Shaping a nanobody against a bacterial dehydratase

An arginine, long and positively charged, sits on a helix among alanines and leucines in our target, a putative bacterial pterin-4-alpha-carbinolamine dehydratase. Every structure and binding effect discussed here is a computed prediction, not an experimental finding.

The target: MTDLARQHCTSLPAGTPPLAIAQWQALQAQLDAAWQVVDGHHLRRAYRLPDFASGLALVNRIGALAEAEDHHPDLLLAWGRVEVTLWTHSVGGLSMNDFILAAHIDRLAP

The starting nanobody: QVQLVESGGGLVQVGGSLRLSCVVSGSFSKISIMGWYRQAPGKRREMVADIVMEIFPNYAGSVKGRFTISRDNAKKTSYLQMNNVKPEDTGVYYCRLLGRDDYWGQGTQVTVSS

Numbering runs sequentially along each chain, without an antibody scheme. Each trial makes substitutions in the parent, the best nanobody so far, and is compared with it.

We begin with Asp50 to Tyr in CDR2, where the aspartate lies against the target's Arg61 in a salt bridge. Is this a stronger or a weaker candidate? Far weaker, the prediction says. No reliable placement emerges, probably because a bulky neutral ring cannot replace that charge pairing.

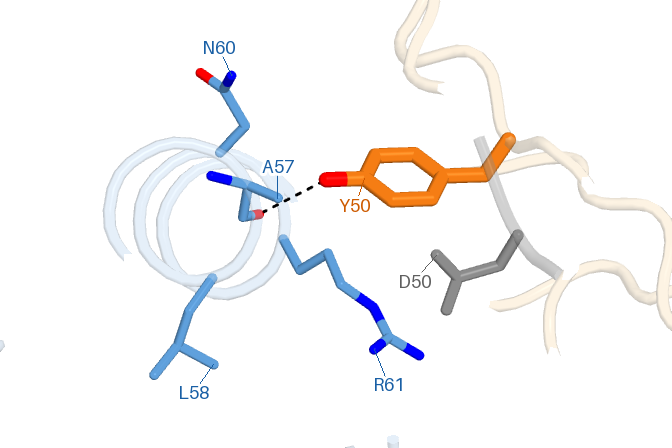
Asp50 to Tyr near the target's Ala57, Leu58, Asn60 and Arg61, with the old side chain gray, the new one orange and target residues blue. Each close-up shows one of several predicted models, with close polar atoms joined by dashes; a bond that most other predictions lack is treated as absent in the text.

Phe56, also in CDR2, rests on the target's Asn60. What happens to predicted binding with Phe56 to Leu? It is roughly unchanged, and the parent stays. Leucine still reaches Asn60 and adds a backbone hydrogen bond to Arg61, so a ring seems dispensable here.

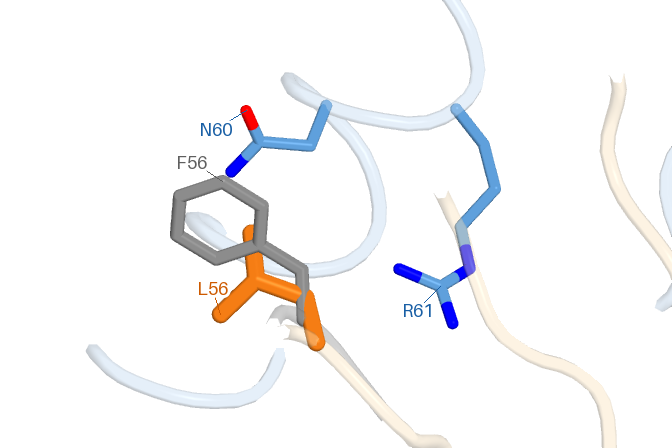
Phe56 to Leu beside the target's Asn60 and Arg61.

In CDR3, Leu98 touches the target's Leu65. Which word fits the expected binding of Leu98 to Phe, stronger or weaker? Stronger, and this becomes the parent. The ring reaches the target's Leu65, Arg107 and Leu108, while the binder's Tyr37 and Arg96 settle against Pro110. The broader side chain probably covers this largely hydrophobic patch more fully.

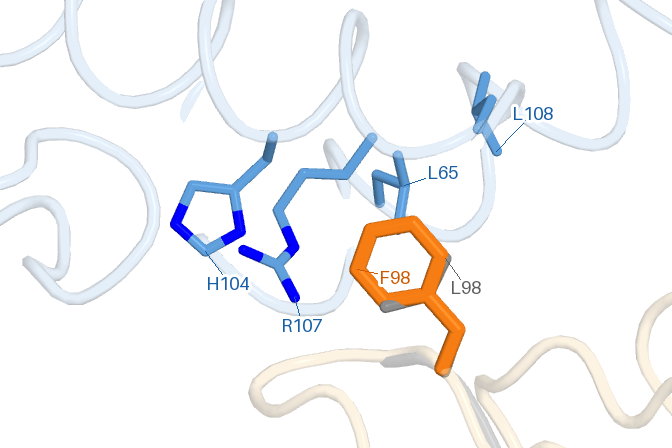
Leu98 to Phe among the target's Leu65, His104, Arg107 and Leu108.

Ser32 in CDR1 has no lasting contact with the target. Would Ser32 to Ala make a stronger or a weaker candidate? Weaker, by prediction. Alanine makes no contact either, but the binder's Arg96 and Trp104 leave the target's Pro110 as other residues gain contacts near Ala64. The effect may be an indirect shift in seating.

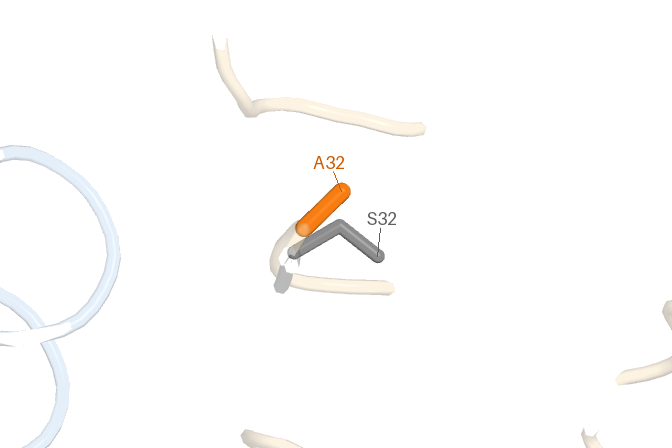
Ser32 to Ala, with no target residue close enough to draw.

Pro57 in CDR2 also stays off the target. What does Pro57 to Ala do to modelled binding? It becomes much weaker. Other binder residues lose contacts with the target's Asn60, Arg61 and Ala64. Proline's rigidity may help hold the loop in this parent.

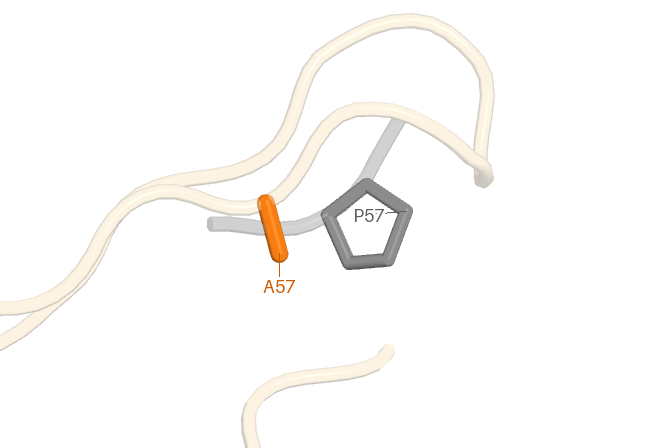
Pro57 to Ala, with no target residue in range.

Now take Met34 to Glu, at a CDR1 position without steady target contact. Stronger or weaker? Predicted binding is stronger, and we have a new parent. Glutamate stays off the target, but the binder's Ile31 gains the target's Ala68, and Ile33 and Met53 gain Ala64. The loops may be reseated, though the contacts do not show why.

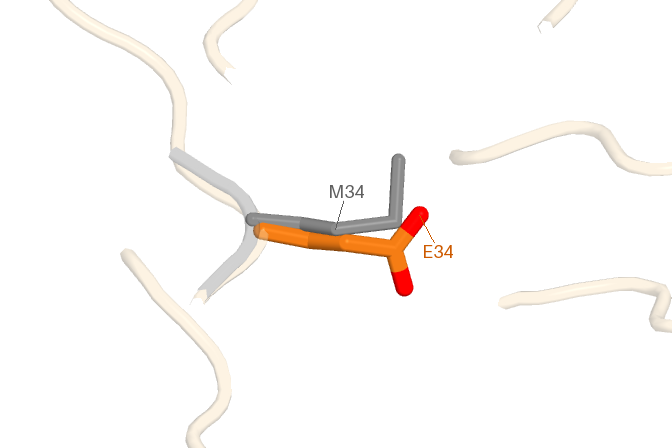
Met34 to Glu, with no target residue nearby.

Ser32 still makes no steady contact. On this parent, is Ser32 to Ala a stronger or a weaker candidate? Neither; the prediction is equivalent, and the parent stays. Contacts are unchanged, so the earlier penalty seems to depend on the surrounding sequence.

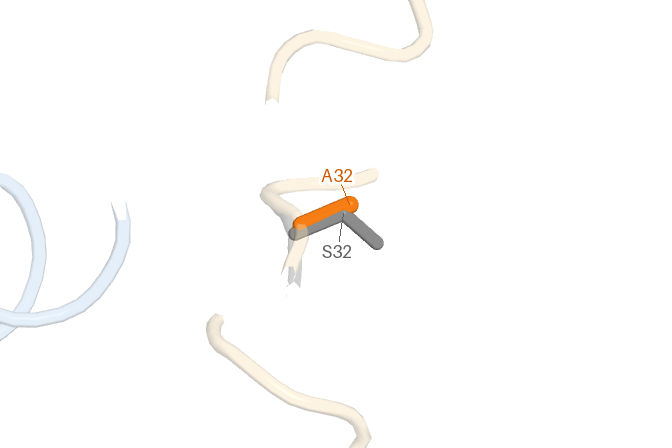
Ser32 to Ala, without neighboring target residues.

Asp102 in CDR3 forms a salt bridge with the target's Arg107. What happens with Asp102 to Glu? Predicted binding gets weaker. The bridge survives and the binder's Arg96 gains a hydrogen bond to the target's Leu108 backbone, but Ile33 loses the target's Leu65. Perhaps the longer acid nudges the binder out of position.

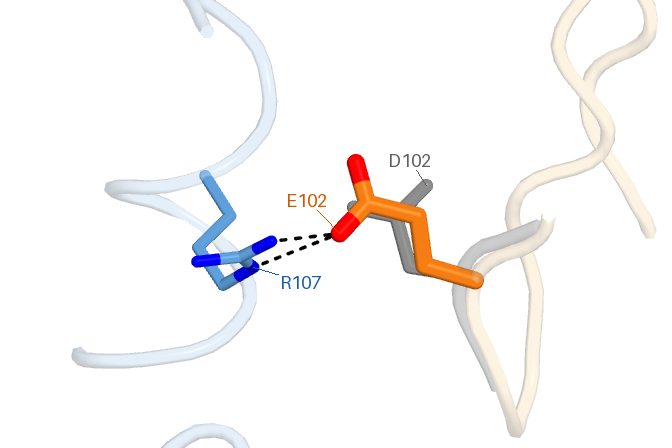
Asp102 to Glu beside the target's Arg107.

Asp50 remains paired with the target's Arg61. Is binding expected to be stronger or weaker with Asp50 to Tyr on this parent? Much weaker. Again the complex cannot be placed with confidence, suggesting that the position needs the charge, the small size or both.

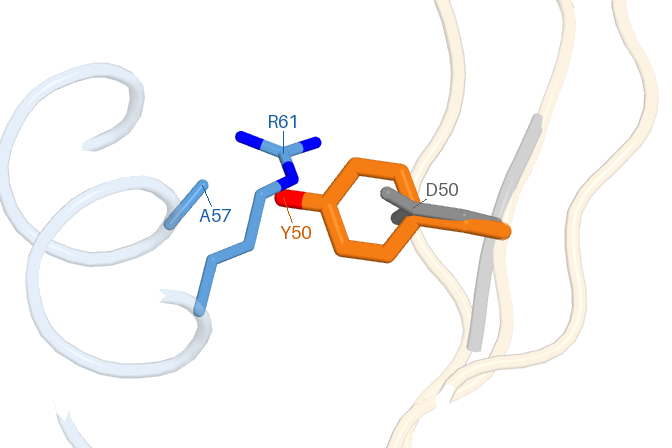
Asp50 to Tyr laid onto the earlier design's pose, with the target's Ala57 and Arg61.

Pro57 is still clear of the target. Would Pro57 to Ala now give a stronger or a weaker candidate? Neither; it computes as about equal, and the parent stays. No contacts change, so whatever proline supplied earlier seems unnecessary alongside Glu34.

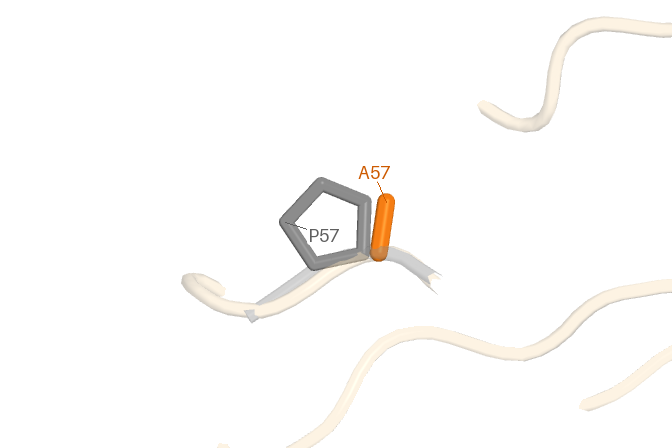
Pro57 to Ala, with no target residue close enough to show.

Arg96 in CDR3 hydrogen bonds to the backbone of the target's Arg107, while lying close to that residue's like charge. What does Arg96 to Leu do? Predicted binding falls sharply, with no dependable pose. Leucine's side chain cannot donate the hydrogen bond, which may matter more than any relief from repulsion.

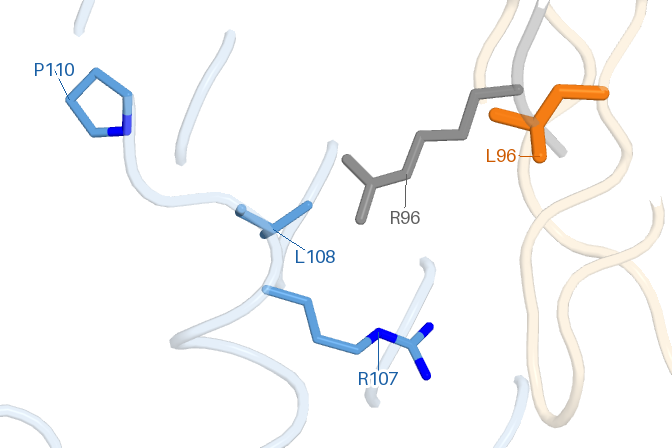
Arg96 to Leu near the target's Arg107, Leu108 and Pro110.

Consider Ser32 to Ala together with Asn58 to Asp. The serine is off the target, and the CDR2 asparagine only grazes the target's Ala57 and Arg61. Stronger or weaker? Stronger in the prediction, and both substitutions enter the parent. Asp58 joins Asp50 in bridging to Arg61, while Ala32 makes no steady contact. Since Ala32 alone is neutral on the same parent, the new charge pair is the likely cause.

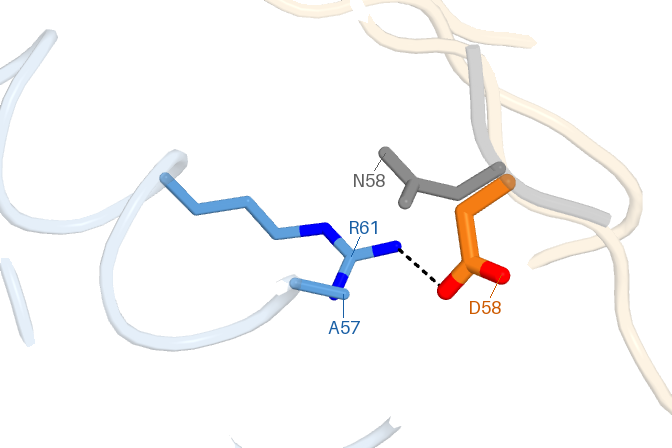
Asn58 to Asp beside the target's Ala57 and Arg61.

Arg96 still holds the backbone of the target's Arg107. Would Arg96 to Trp be a stronger or a weaker candidate? Far weaker, by prediction, and without a credible pose. Like leucine, tryptophan probably cannot reproduce arginine's flexible reach to that backbone.

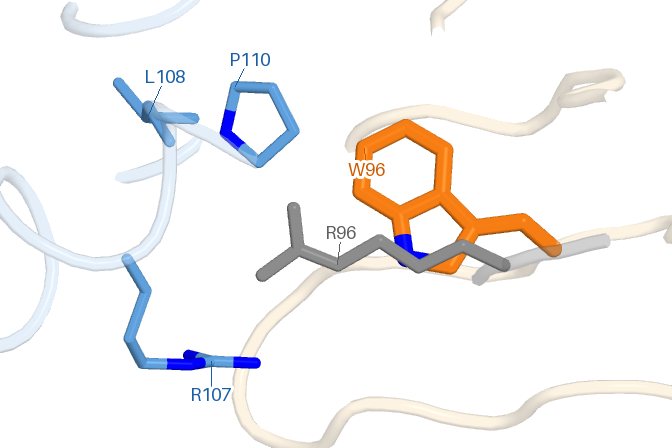
Arg96 to Trp near the target's Arg107, Leu108 and Pro110.

Phe56 continues to lean on the target's Asn60. What happens with Phe56 to Met? Modelled binding gets much weaker. Methionine still touches Asn60, so the contacts do not explain the drop, especially as leucine is tolerated in the starting design.

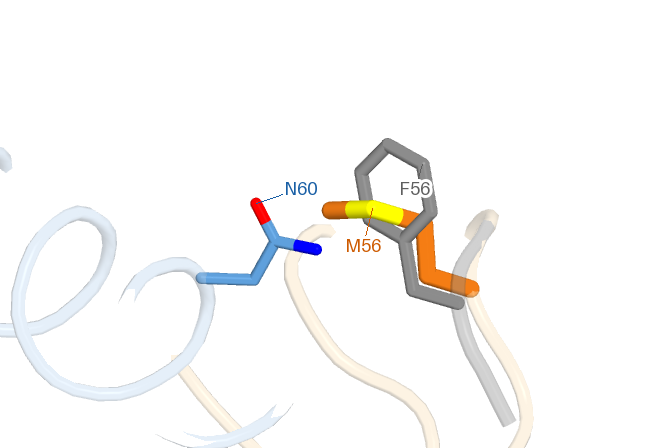
Phe56 to Met beside the target's Asn60.

Next come Met53 to Lys and Asp58 to Asn in CDR2, where the methionine touches the target's Ala64 and the aspartate pairs with Arg61. Stronger or weaker? Predicted binding is far weaker. Lys53 keeps Ala64, but Asn58 cannot form the salt bridge. CDR1 also shifts, with Ile31 leaving the target's Glu67 and Ala68, and Ile33 leaving Leu65. The lost bridge plausibly contributes, but we cannot divide the effect between the substitutions.

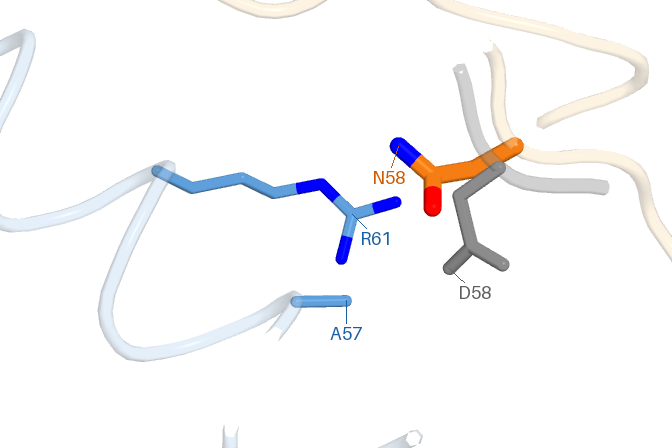
Asp58 to Asn beside the target's Ala57 and Arg61.

Phe98 nestles among the target's Leu65, His104, Arg107 and Leu108. Is Phe98 to Tyr a stronger or a weaker candidate? Neither; it is predicted to be equivalent, and the parent stays. Tyrosine keeps those contacts and adds a hydrogen bond to the His104 backbone, which may merely repay the cost of taking its hydroxyl out of water.

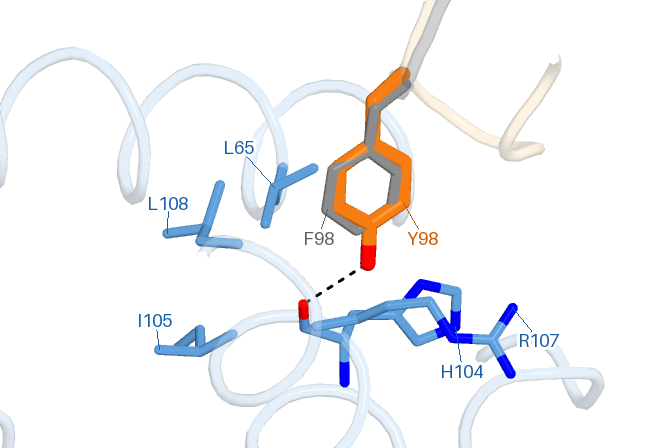
Phe98 to Tyr among the target's Leu65, His104, Ile105, Arg107 and Leu108.

Val52 in CDR2 sits against the target's Asn60 and Arg61, and Arg96 bonds to the Arg107 backbone. What happens with Val52 to Ile plus Arg96 to Leu? Expected binding drops steeply, and the placement is uncertain. Leu96 alone does the same on an earlier parent, so we learn little about Ile52.

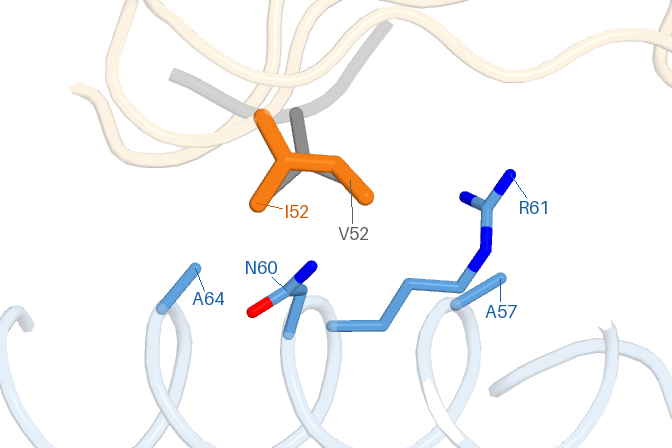
Val52 to Ile near the target's Ala57, Asn60, Arg61 and Ala64.

Take Phe98 to Trp with Arg100 to Leu in CDR3. The phenylalanine covers the patch around the target's Leu65, and the arginine touches His8 and forms a salt bridge with Glu69. Stronger or weaker? Far weaker, as modelled, with no trustworthy pose. The larger ring may crowd the patch, and leucine cannot pair with Glu69; either or both could be responsible.

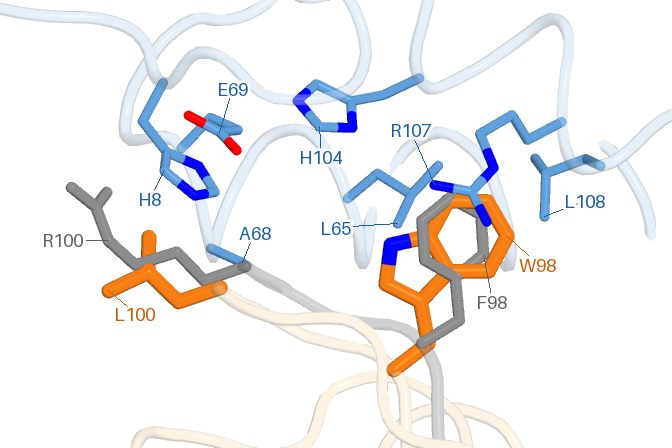
Phe98 to Trp and Arg100 to Leu near the target's His8, Leu65, Ala68, Glu69, His104, Arg107 and Leu108.

The best design overall carries Ser32 to Ala, Met34 to Glu, Asn58 to Asp and Leu98 to Phe. It is predicted to bind far better than the start, with a confidently modelled interface.

Its sequence: QVQLVESGGGLVQVGGSLRLSCVVSGSFSKIAIEGWYRQAPGKRREMVADIVMEIFPDYAGSVKGRFTISRDNAKKTSYLQMNNVKPEDTGVYYCRLFGRDDYWGQGTQVTVSS

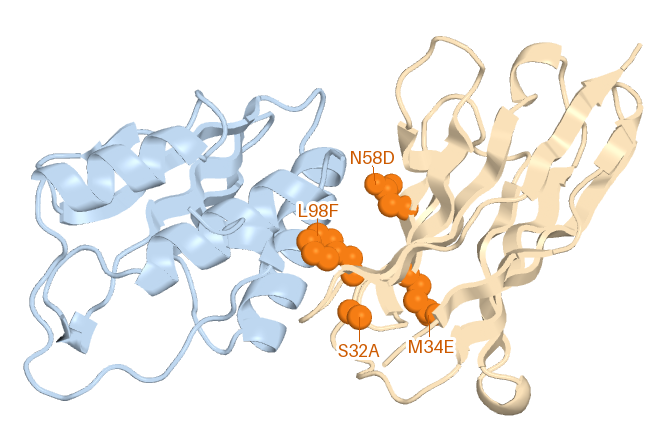
The whole final complex, with the target pale blue, the binder pale orange and side chains that differ from the start as orange spheres.

What does this target want? The predictions favor aspartates at binder positions 50 and 58 around the target's Arg61, and phenylalanine or tyrosine at 98 over Leu65, His104, Arg107 and Leu108. They favor arginine at 96 for the Arg107 backbone, aspartate at 102 for its charge and, less explicably, glutamate at 34.

Around these, the binder's hydrophobic Ile31, Ile33, Val52, Met53 and Phe56 cover the helix from the target's Asn60 to Ala68. The binder's Arg100 and Asp101 engage the target's His8, with Arg100 also bridging to Glu69, and framework Tyr37 and Trp104 meet Pro110.

The predictions discourage tyrosine at 50, methionine at 56, leucine or tryptophan at 96 and glutamate at 102. They also caution against assuming that positions off the target are free to change, since alanine at 32 or 57 is costly in one parent and harmless in another.